Q: The target is a TCTP domain-containing protein from Pentapetalae: MIVYEDIISGDELLSDSYRCDELFNGCLWEVEGKWVVKGGHIEVDIGANPSAEGGEDDEVVGDEEGIKVVDIVDNFRLQEQPAYDKKQFIAWVKRYIKNLTAKLEGHKADEFKKNVEAATKFLMSKLNDLQFFVGESMHDDGATVMAYYKDGATDPTFLYFAHGLKGVKH

The starting nanobody, numbered sequentially, is: QVQLQESGGGLVQAGGSLRLSCVASGRLSESNRMVWFRQAPGKERKFVAAIRRESISYAESVKGRFTISRDNAKNTVHLQMNSLKPEDTAVYYCHSFRMVPPEMYWGKGTQVTVSS

In silico complex, binder last:
Amino acid sequence: MIVYEDIISGDELLSDSYRCDELFNGCLWEVEGKWVVKGGHIEVDIGANPSAEGGEDDEVVGDEEGIKVVDIVDNFRLQEQPAYDKKQFIAWVKRYIKNLTAKLEGHKADEFKKNVEAATKFLMSKLNDLQFFVGESMHDDGATVMAYYKDGATDPTFLYFAHGLKGVKH
Amino acid sequence: QVQLQESGGGLVQAGGSLRLSCVASGRLSESNRMVWFRQAPGKERKFVAAIRRESISYAESVKGRFTISRDNAKNTVHLQMNSLKPEDTAVYYCHSFRMVPPEMYWGKGTQVTVSS
Repeated sequence: MIVYEDIISGDELLSDSYRCDELFNGCLWEVEGKWVVKGGHIEVDIGANPSAEGGEDDEVVGDEEGIKVVDIVDNFRLQEQPAYDKKQFIAWVKRYIKNLTAKLEGHKADEFKKNVEAATKFLMSKLNDLQFFVGESMHDDGATVMAYYKDGATDPTFLYFAHGLKGVKH
Repeated sequence: QVQLQESGGGLVQAGGSLRLSCVASGRLSESNRMVWFRQAPGKERKFVAAIRRESISYAESVKGRFTISRDNAKNTVHLQMNSLKPEDTAVYYCHSFRMVPPEMYWGKGTQVTVSS
């Protein structure tokens, strides 16, 4: 099992147990989250109407807690941050690019710089839809994990700057 | 514990209009995503419209006919449905969620029936 740590803060942000799609030549990772019952990995059909169909029956998955959480947020203890406006987001991205480039080896820094403009434009196009998270330590300079809901989805989609992640073998 | 209650459903002729309301029993943050879903008998639940803060989205099948809006002072979300078609017939459900702290609420639904 590989855990992905923030190379700046050391916070655990993701693992290889989650399916990951690459965007912008691997500059962004797109990862699907799921609403789950805490203490299990049993997928709950959030699109069903639990309250209309007797929600207690839909919540019987072998655990009496019945608390629904988003798996990535709960597993990695992500901390929600206030939304950025356009100016704030651009300022954060510029500072993050500088800090991350300073930690990357030359060819990886070049790859990141090559693709980050396109990735940033994509994120700006969704800015009003994005929810923002930081790792458990709430490090001022660490990665921001972003999330939104695609049309028709009840499960969130998460976006990571891949070059800010370091795989650590467990 | 927040309860969601839909109202405003009923029987209407094709081409008509209805306005659905979803009232929360407690205060919801504007950070909560508020969603209308609908489900026809024997079919899967389908997304209709969503609102969170300034962000609004619609299913393609309702764009230009339906309008979602939010009245934070009354803890209410509305769905204005114009130019109704028989294929809009369904139980309409209000749903609210936010990831941190984790909150998820469903309403019991309101029946909308559009006669031809």

A: All structures and binding outcomes here are computational predictions, and none has been measured.

Q: What happens in the first trial, with binder Arg33 to Gly in CDR1?

A: It ranks worse. Arg33 rests against the target's Tyr149, whereas the glycine variant cannot be placed reliably. Removing the side chain probably takes away support at that tyrosine. The starting sequence remains the working design.

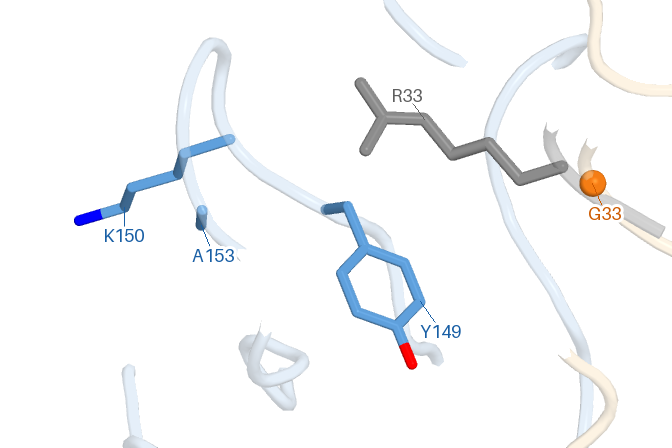
Arg33 to Gly, with the old side chain gray, the new residue orange, and target residues Tyr149, Lys150 and Ala153 blue. Only one of the repeated predictions is pictured each time, with dashes for its possible hydrogen bonds; the text counts only contacts that most of the models share.

Q: What about Arg98 to Pro in CDR3?

A: This comes out behind in the prediction and is dropped. Arg98 only grazes the target's Trp35, yet proline leaves the binding position uncertain. Its ring restricts the backbone and removes an amide hydrogen, so it may distort the loop.

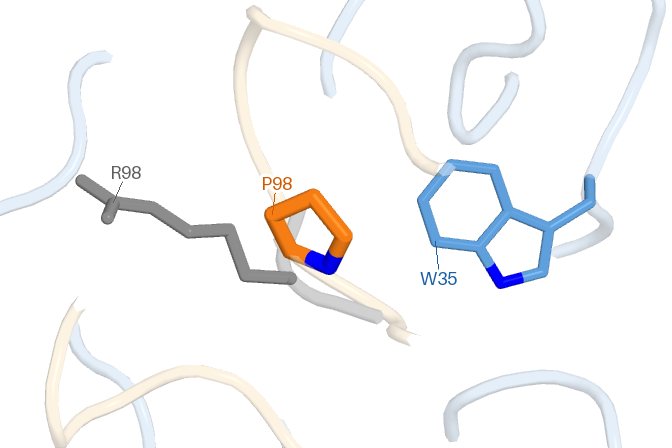
Arg98 to Pro, near target Trp35.

Q: How do Phe97 to Leu and Met99 to Phe fare together in CDR3?

A: The ranking is about level, so neither is kept. Leu97 lies against target Trp35 and Tyr149, as phenylalanine does. Phe99 keeps methionine's contacts with target Val70, Gln131, Phe133 and Pro156, and also reaches Ala147 and Tyr149.

Elsewhere, binder Arg33 gains a salt bridge to target Asp129, binder Phe37 meets target Gly152, and binder Arg53 hydrogen-bonds to the target's Leu130 backbone. But binder Arg52 leaves target Gln131, and binder Ser55 loses its hydrogen bond to Asp129. These gains and losses may cancel.

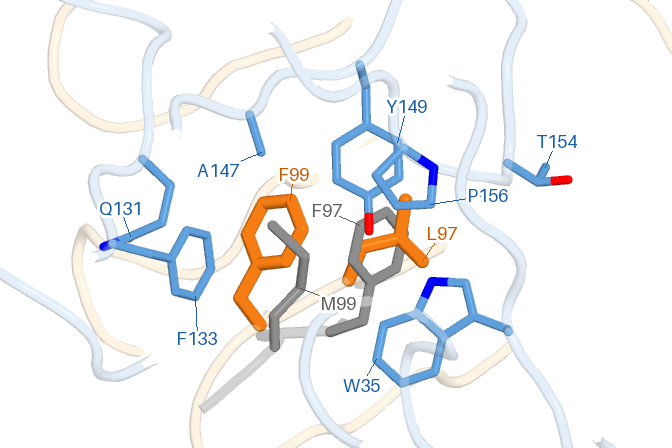
Phe97 to Leu and Met99 to Phe, with target Trp35, Gln131, Phe133, Tyr149 and Pro156.

Q: And Ser57 to Arg in CDR2?

A: The variant ranks better and becomes the working design. Serine hardly reaches the target's Asp151, while the longer, positively charged arginine forms a salt bridge with it. Binder Arg52 also gains a salt bridge, to target Glu80. Matching these acidic residues plausibly explains the improvement.

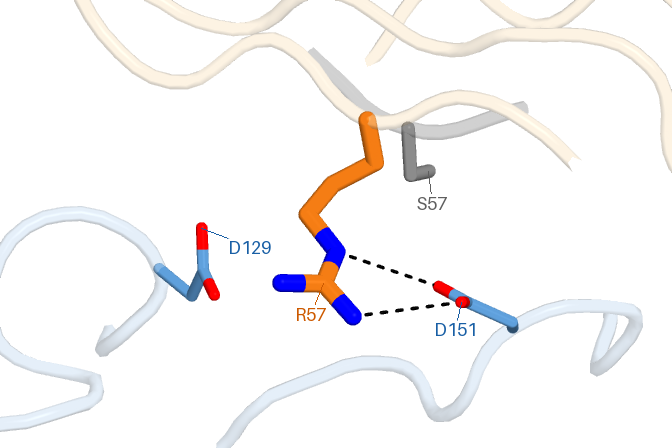
Ser57 to Arg, with target Asp129 and Asp151.

Q: With Arg57 in place, what does Pro102 to Ser do in CDR3?

A: It ranks worse, so proline stays. Pro102 nestles against target Trp35 and Val69, while serine retains only Val69. Binder Ser55 also stops packing against target Asp129. Proline's nonpolar ring probably suits the tryptophan better, and its rigidity may steady the loop.

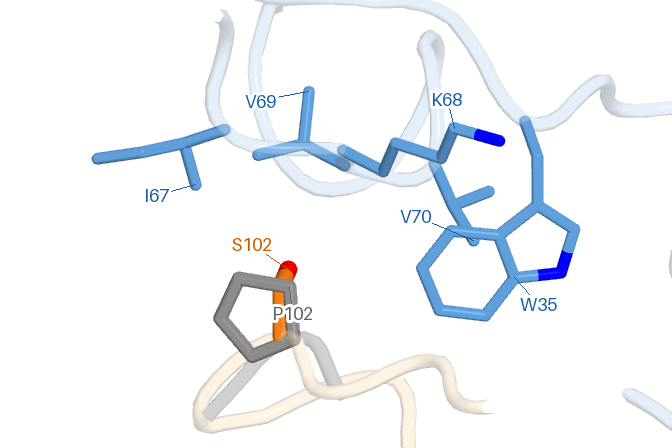
Pro102 to Ser, with target Trp35 and Val69.

Q: How does Ser55 to Leu in CDR2 do alongside Val100 to Leu in CDR3?

A: The pair falls far behind in the prediction and is discarded. In the working design, Ser55 hydrogen-bonds to target Asp129 and Val100 sits against target Glu80. The variant has no dependable placement. Leucine cannot make serine's side-chain hydrogen bond, and extra bulk might crowd either site, but this trial cannot separate the mutations.

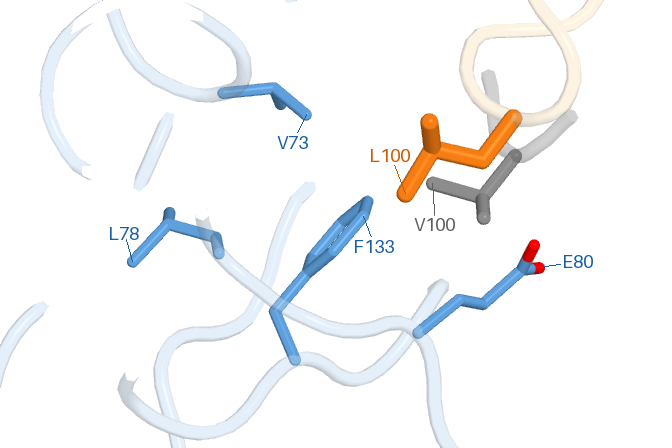
Val100 to Leu, with target Glu80 and Phe133.

Q: What if those positions change by Ser55 to Asn and Val100 to Gly?

A: This ranks far worse, and the working design stands. Again no trustworthy complex emerges. Asparagine could in principle still hydrogen-bond to target Asp129, while glycine removes the side chain touching target Glu80 and may loosen CDR3.

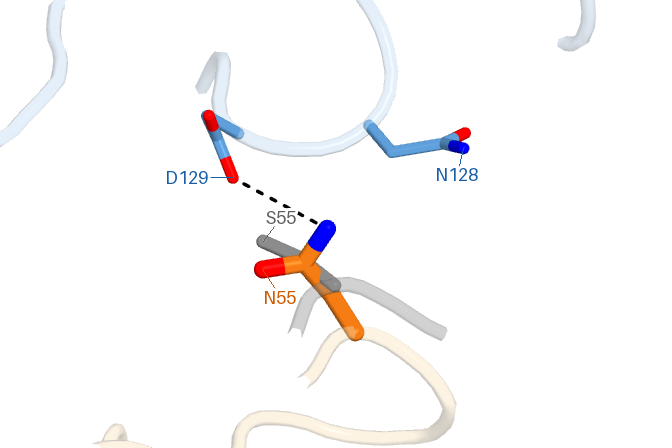
Ser55 to Asn, with target Asn128 and Asp129.

Q: What about Ser55 to Asn alone?

A: It ranks worse and is not kept. Asparagine preserves the hydrogen bond to target Asp129 but loses serine's packing against it, suggesting that close fit matters too. The setback is smaller than in the previous trial, so Val100 to Gly appears to add a penalty, at least alongside Asn55.

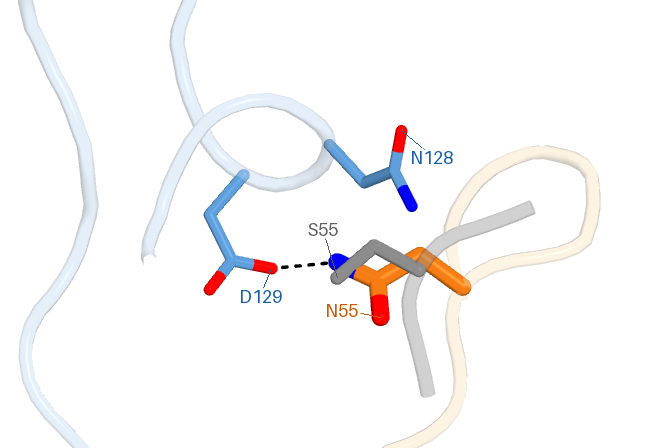
Ser55 to Asn as a single mutation, with target Asn128 and Asp129.

Q: How does Arg33 to Glu fare with Glu103 to Gln in CDR3?

A: Together they come out behind in the prediction, and both are dropped. Glu33 makes no consistent target contact, giving up arginine's hold on Tyr149. Gln103, like glutamate, only brushes target Trp35. The binder shifts, and its Phe47 loses target Asp151. A negative charge at 33 may suit this acidic neighbourhood poorly, though neither mutation is isolated.

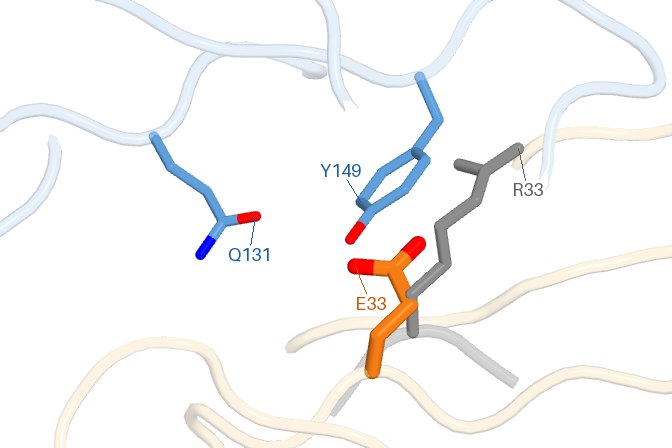
Arg33 to Glu, with target Gln131 and Tyr149.

Q: And Phe97 to Glu with Glu103 to Arg?

A: The combination ranks better, and both mutations enter the working design. Phe97 contacts target Trp35, Tyr149 and Thr154. Glu97 gives up Thr154 but keeps both aromatic partners and adds a hydrogen bond to Tyr149. Arg103 still only skims target Trp35, and the binder repositions. The hydrogen bond, smaller bulk at 97 or charge reversal at 103 could contribute, but the credit cannot be assigned.

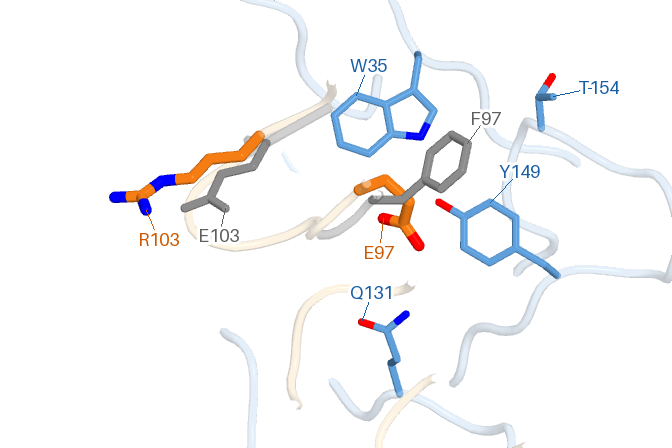
Phe97 to Glu and Glu103 to Arg, with target Trp35, Tyr149 and Thr154.

Q: From there, what does Glu97 to Val do?

A: It comes out ahead in the prediction, so Val97 is carried forward. Valine still packs against target Trp35 and Tyr149, without glutamate's hydrogen bond. The binder shifts, and its Met99 loses contact with Tyr149. The hydrogen bond thus looks dispensable. A compact nonpolar side chain may fit these rings while avoiding the cost of partly burying a charge.

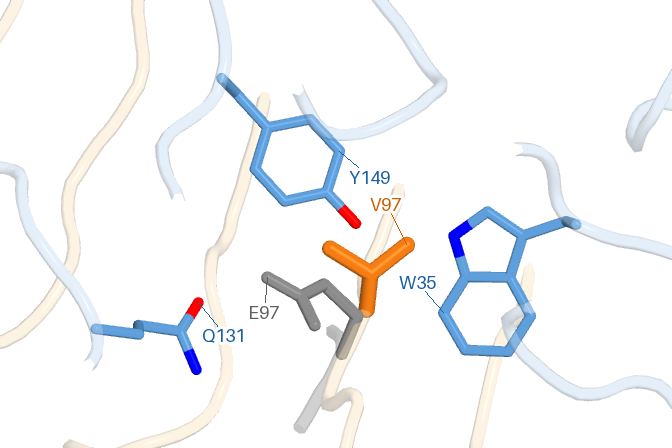
Glu97 to Val, with target Trp35, Gln131 and Tyr149.

Q: What happens with Arg52 to Ser in CDR2?

A: The design ranks far worse, so arginine stays. Arg52 forms a salt bridge with target Glu80 and lies against target Gln131, while serine has no lasting contact. As the binder moves, its Ser55 meets target Asn128 and its Arg57 pairs with target Asp129. These apparently cannot make up for losing arginine's reach and charge.

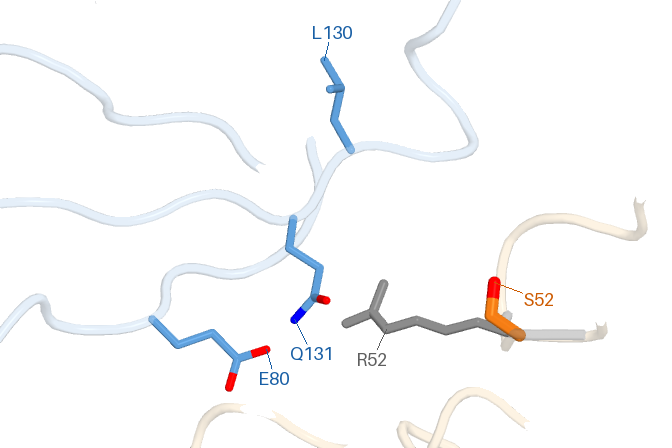
Arg52 to Ser, with target Glu80, Leu130 and Gln131.

Q: And Met104 to Leu in CDR3?

A: The ranking is essentially unchanged, and the working design keeps methionine. Both side chains rest against target Trp35 and Lys68, although the binder's placement shifts. Similar size and hydrophobicity probably make them interchangeable here.

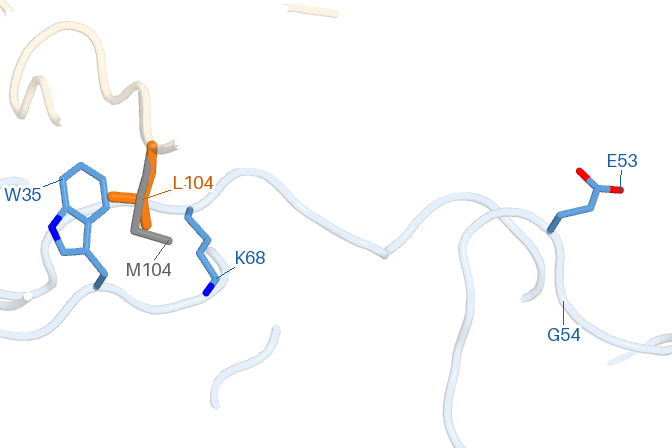
Met104 to Leu, with target Trp35 and Lys68.

Q: What about Arg52 to Gln with Met104 to Trp?

A: This pair ranks worse and is set aside. Gln52 lacks the salt bridge to target Glu80 and scarcely meets target Gln131, while Trp104 retains methionine's partners, target Trp35 and Lys68.

The binder shifts, gaining a hydrogen bond from its Arg53 to the target's Leu130 backbone and a salt bridge from its Arg57 to target Asp129. Binder Met99 replaces Val97 against target Tyr149, and binder Ser55 no longer packs against Asp129. Losing Arg52 is a plausible cause, given the serine result, but tryptophan's own effect is unknown.

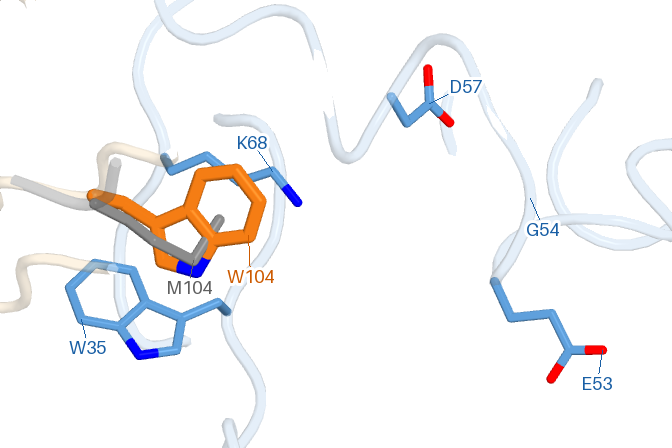
Met104 to Trp, with target Trp35, Asp57 and Lys68.

Q: How do Arg33 to Tyr and Pro102 to Phe fare?

A: They come out far behind in the prediction, and neither is adopted. Arg33 contacts target Tyr149 and Pro102 contacts target Trp35 and Val69, but the variant has no credible placement. Aromatic rings might fit poorly at either site. Both positions have been sensitive before, so neither can be singled out.

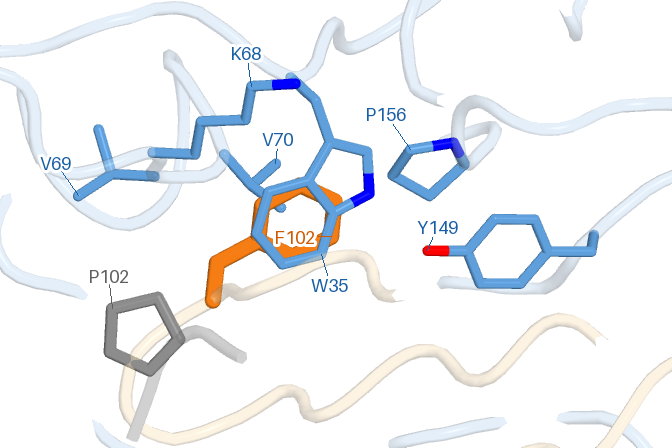
Pro102 to Phe, laid onto the earlier design's pose, with target Trp35, Val69 and Tyr149.

Q: Which design is best overall?

A: It is the working design carrying Ser57 to Arg, Phe97 to Val and Glu103 to Arg. It ranks far better than the start and has a confidently predicted interface: QVQLQESGGGLVQAGGSLRLSCVASGRLSESNRMVWFRQAPGKERKFVAAIRRESIRYAESVKGRFTISRDNAKNTVHLQMNSLKPEDTAVYYCHSVRMVPPRMYWGKGTQVTVSS

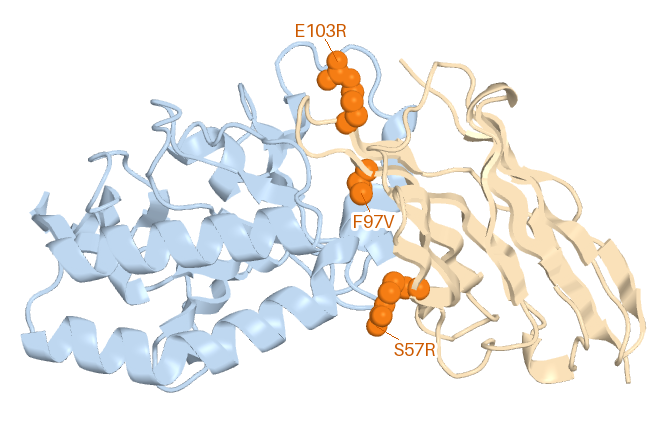
The final complex, with the target pale blue, the binder pale orange and side chains that differ from the start as orange spheres.

Q: What does this target want from a binder?

A: The predictions favor long, positive side chains in CDR2, with Arg52 facing target Glu80 and Arg57 facing target Asp151. Beside them, small, polar Ser55 fits target Asp129. In CDR1, they favor keeping Arg33 against target Tyr149.

In CDR3, they favor mostly nonpolar packing around target Trp35, with compact valine at 97, proline at 102, and methionine or leucine at 104. Binder Met99 covers target Val70, Gln131, Phe133 and Pro156, and binder Val100 meets target Glu80. Arg103 is retained, though its own benefit is unresolved. The framework contributes too, with Phe37 and Trp106 against target Thr154, and Phe47 against target Asp151 and Gly152.

The predictions argue against replacing Arg33 or Arg52, enlarging Ser55, swapping out Pro102, or putting proline at 98 or glycine at 100. They favor matched charge and close fit, since added contacts alone do not reliably improve the ranking.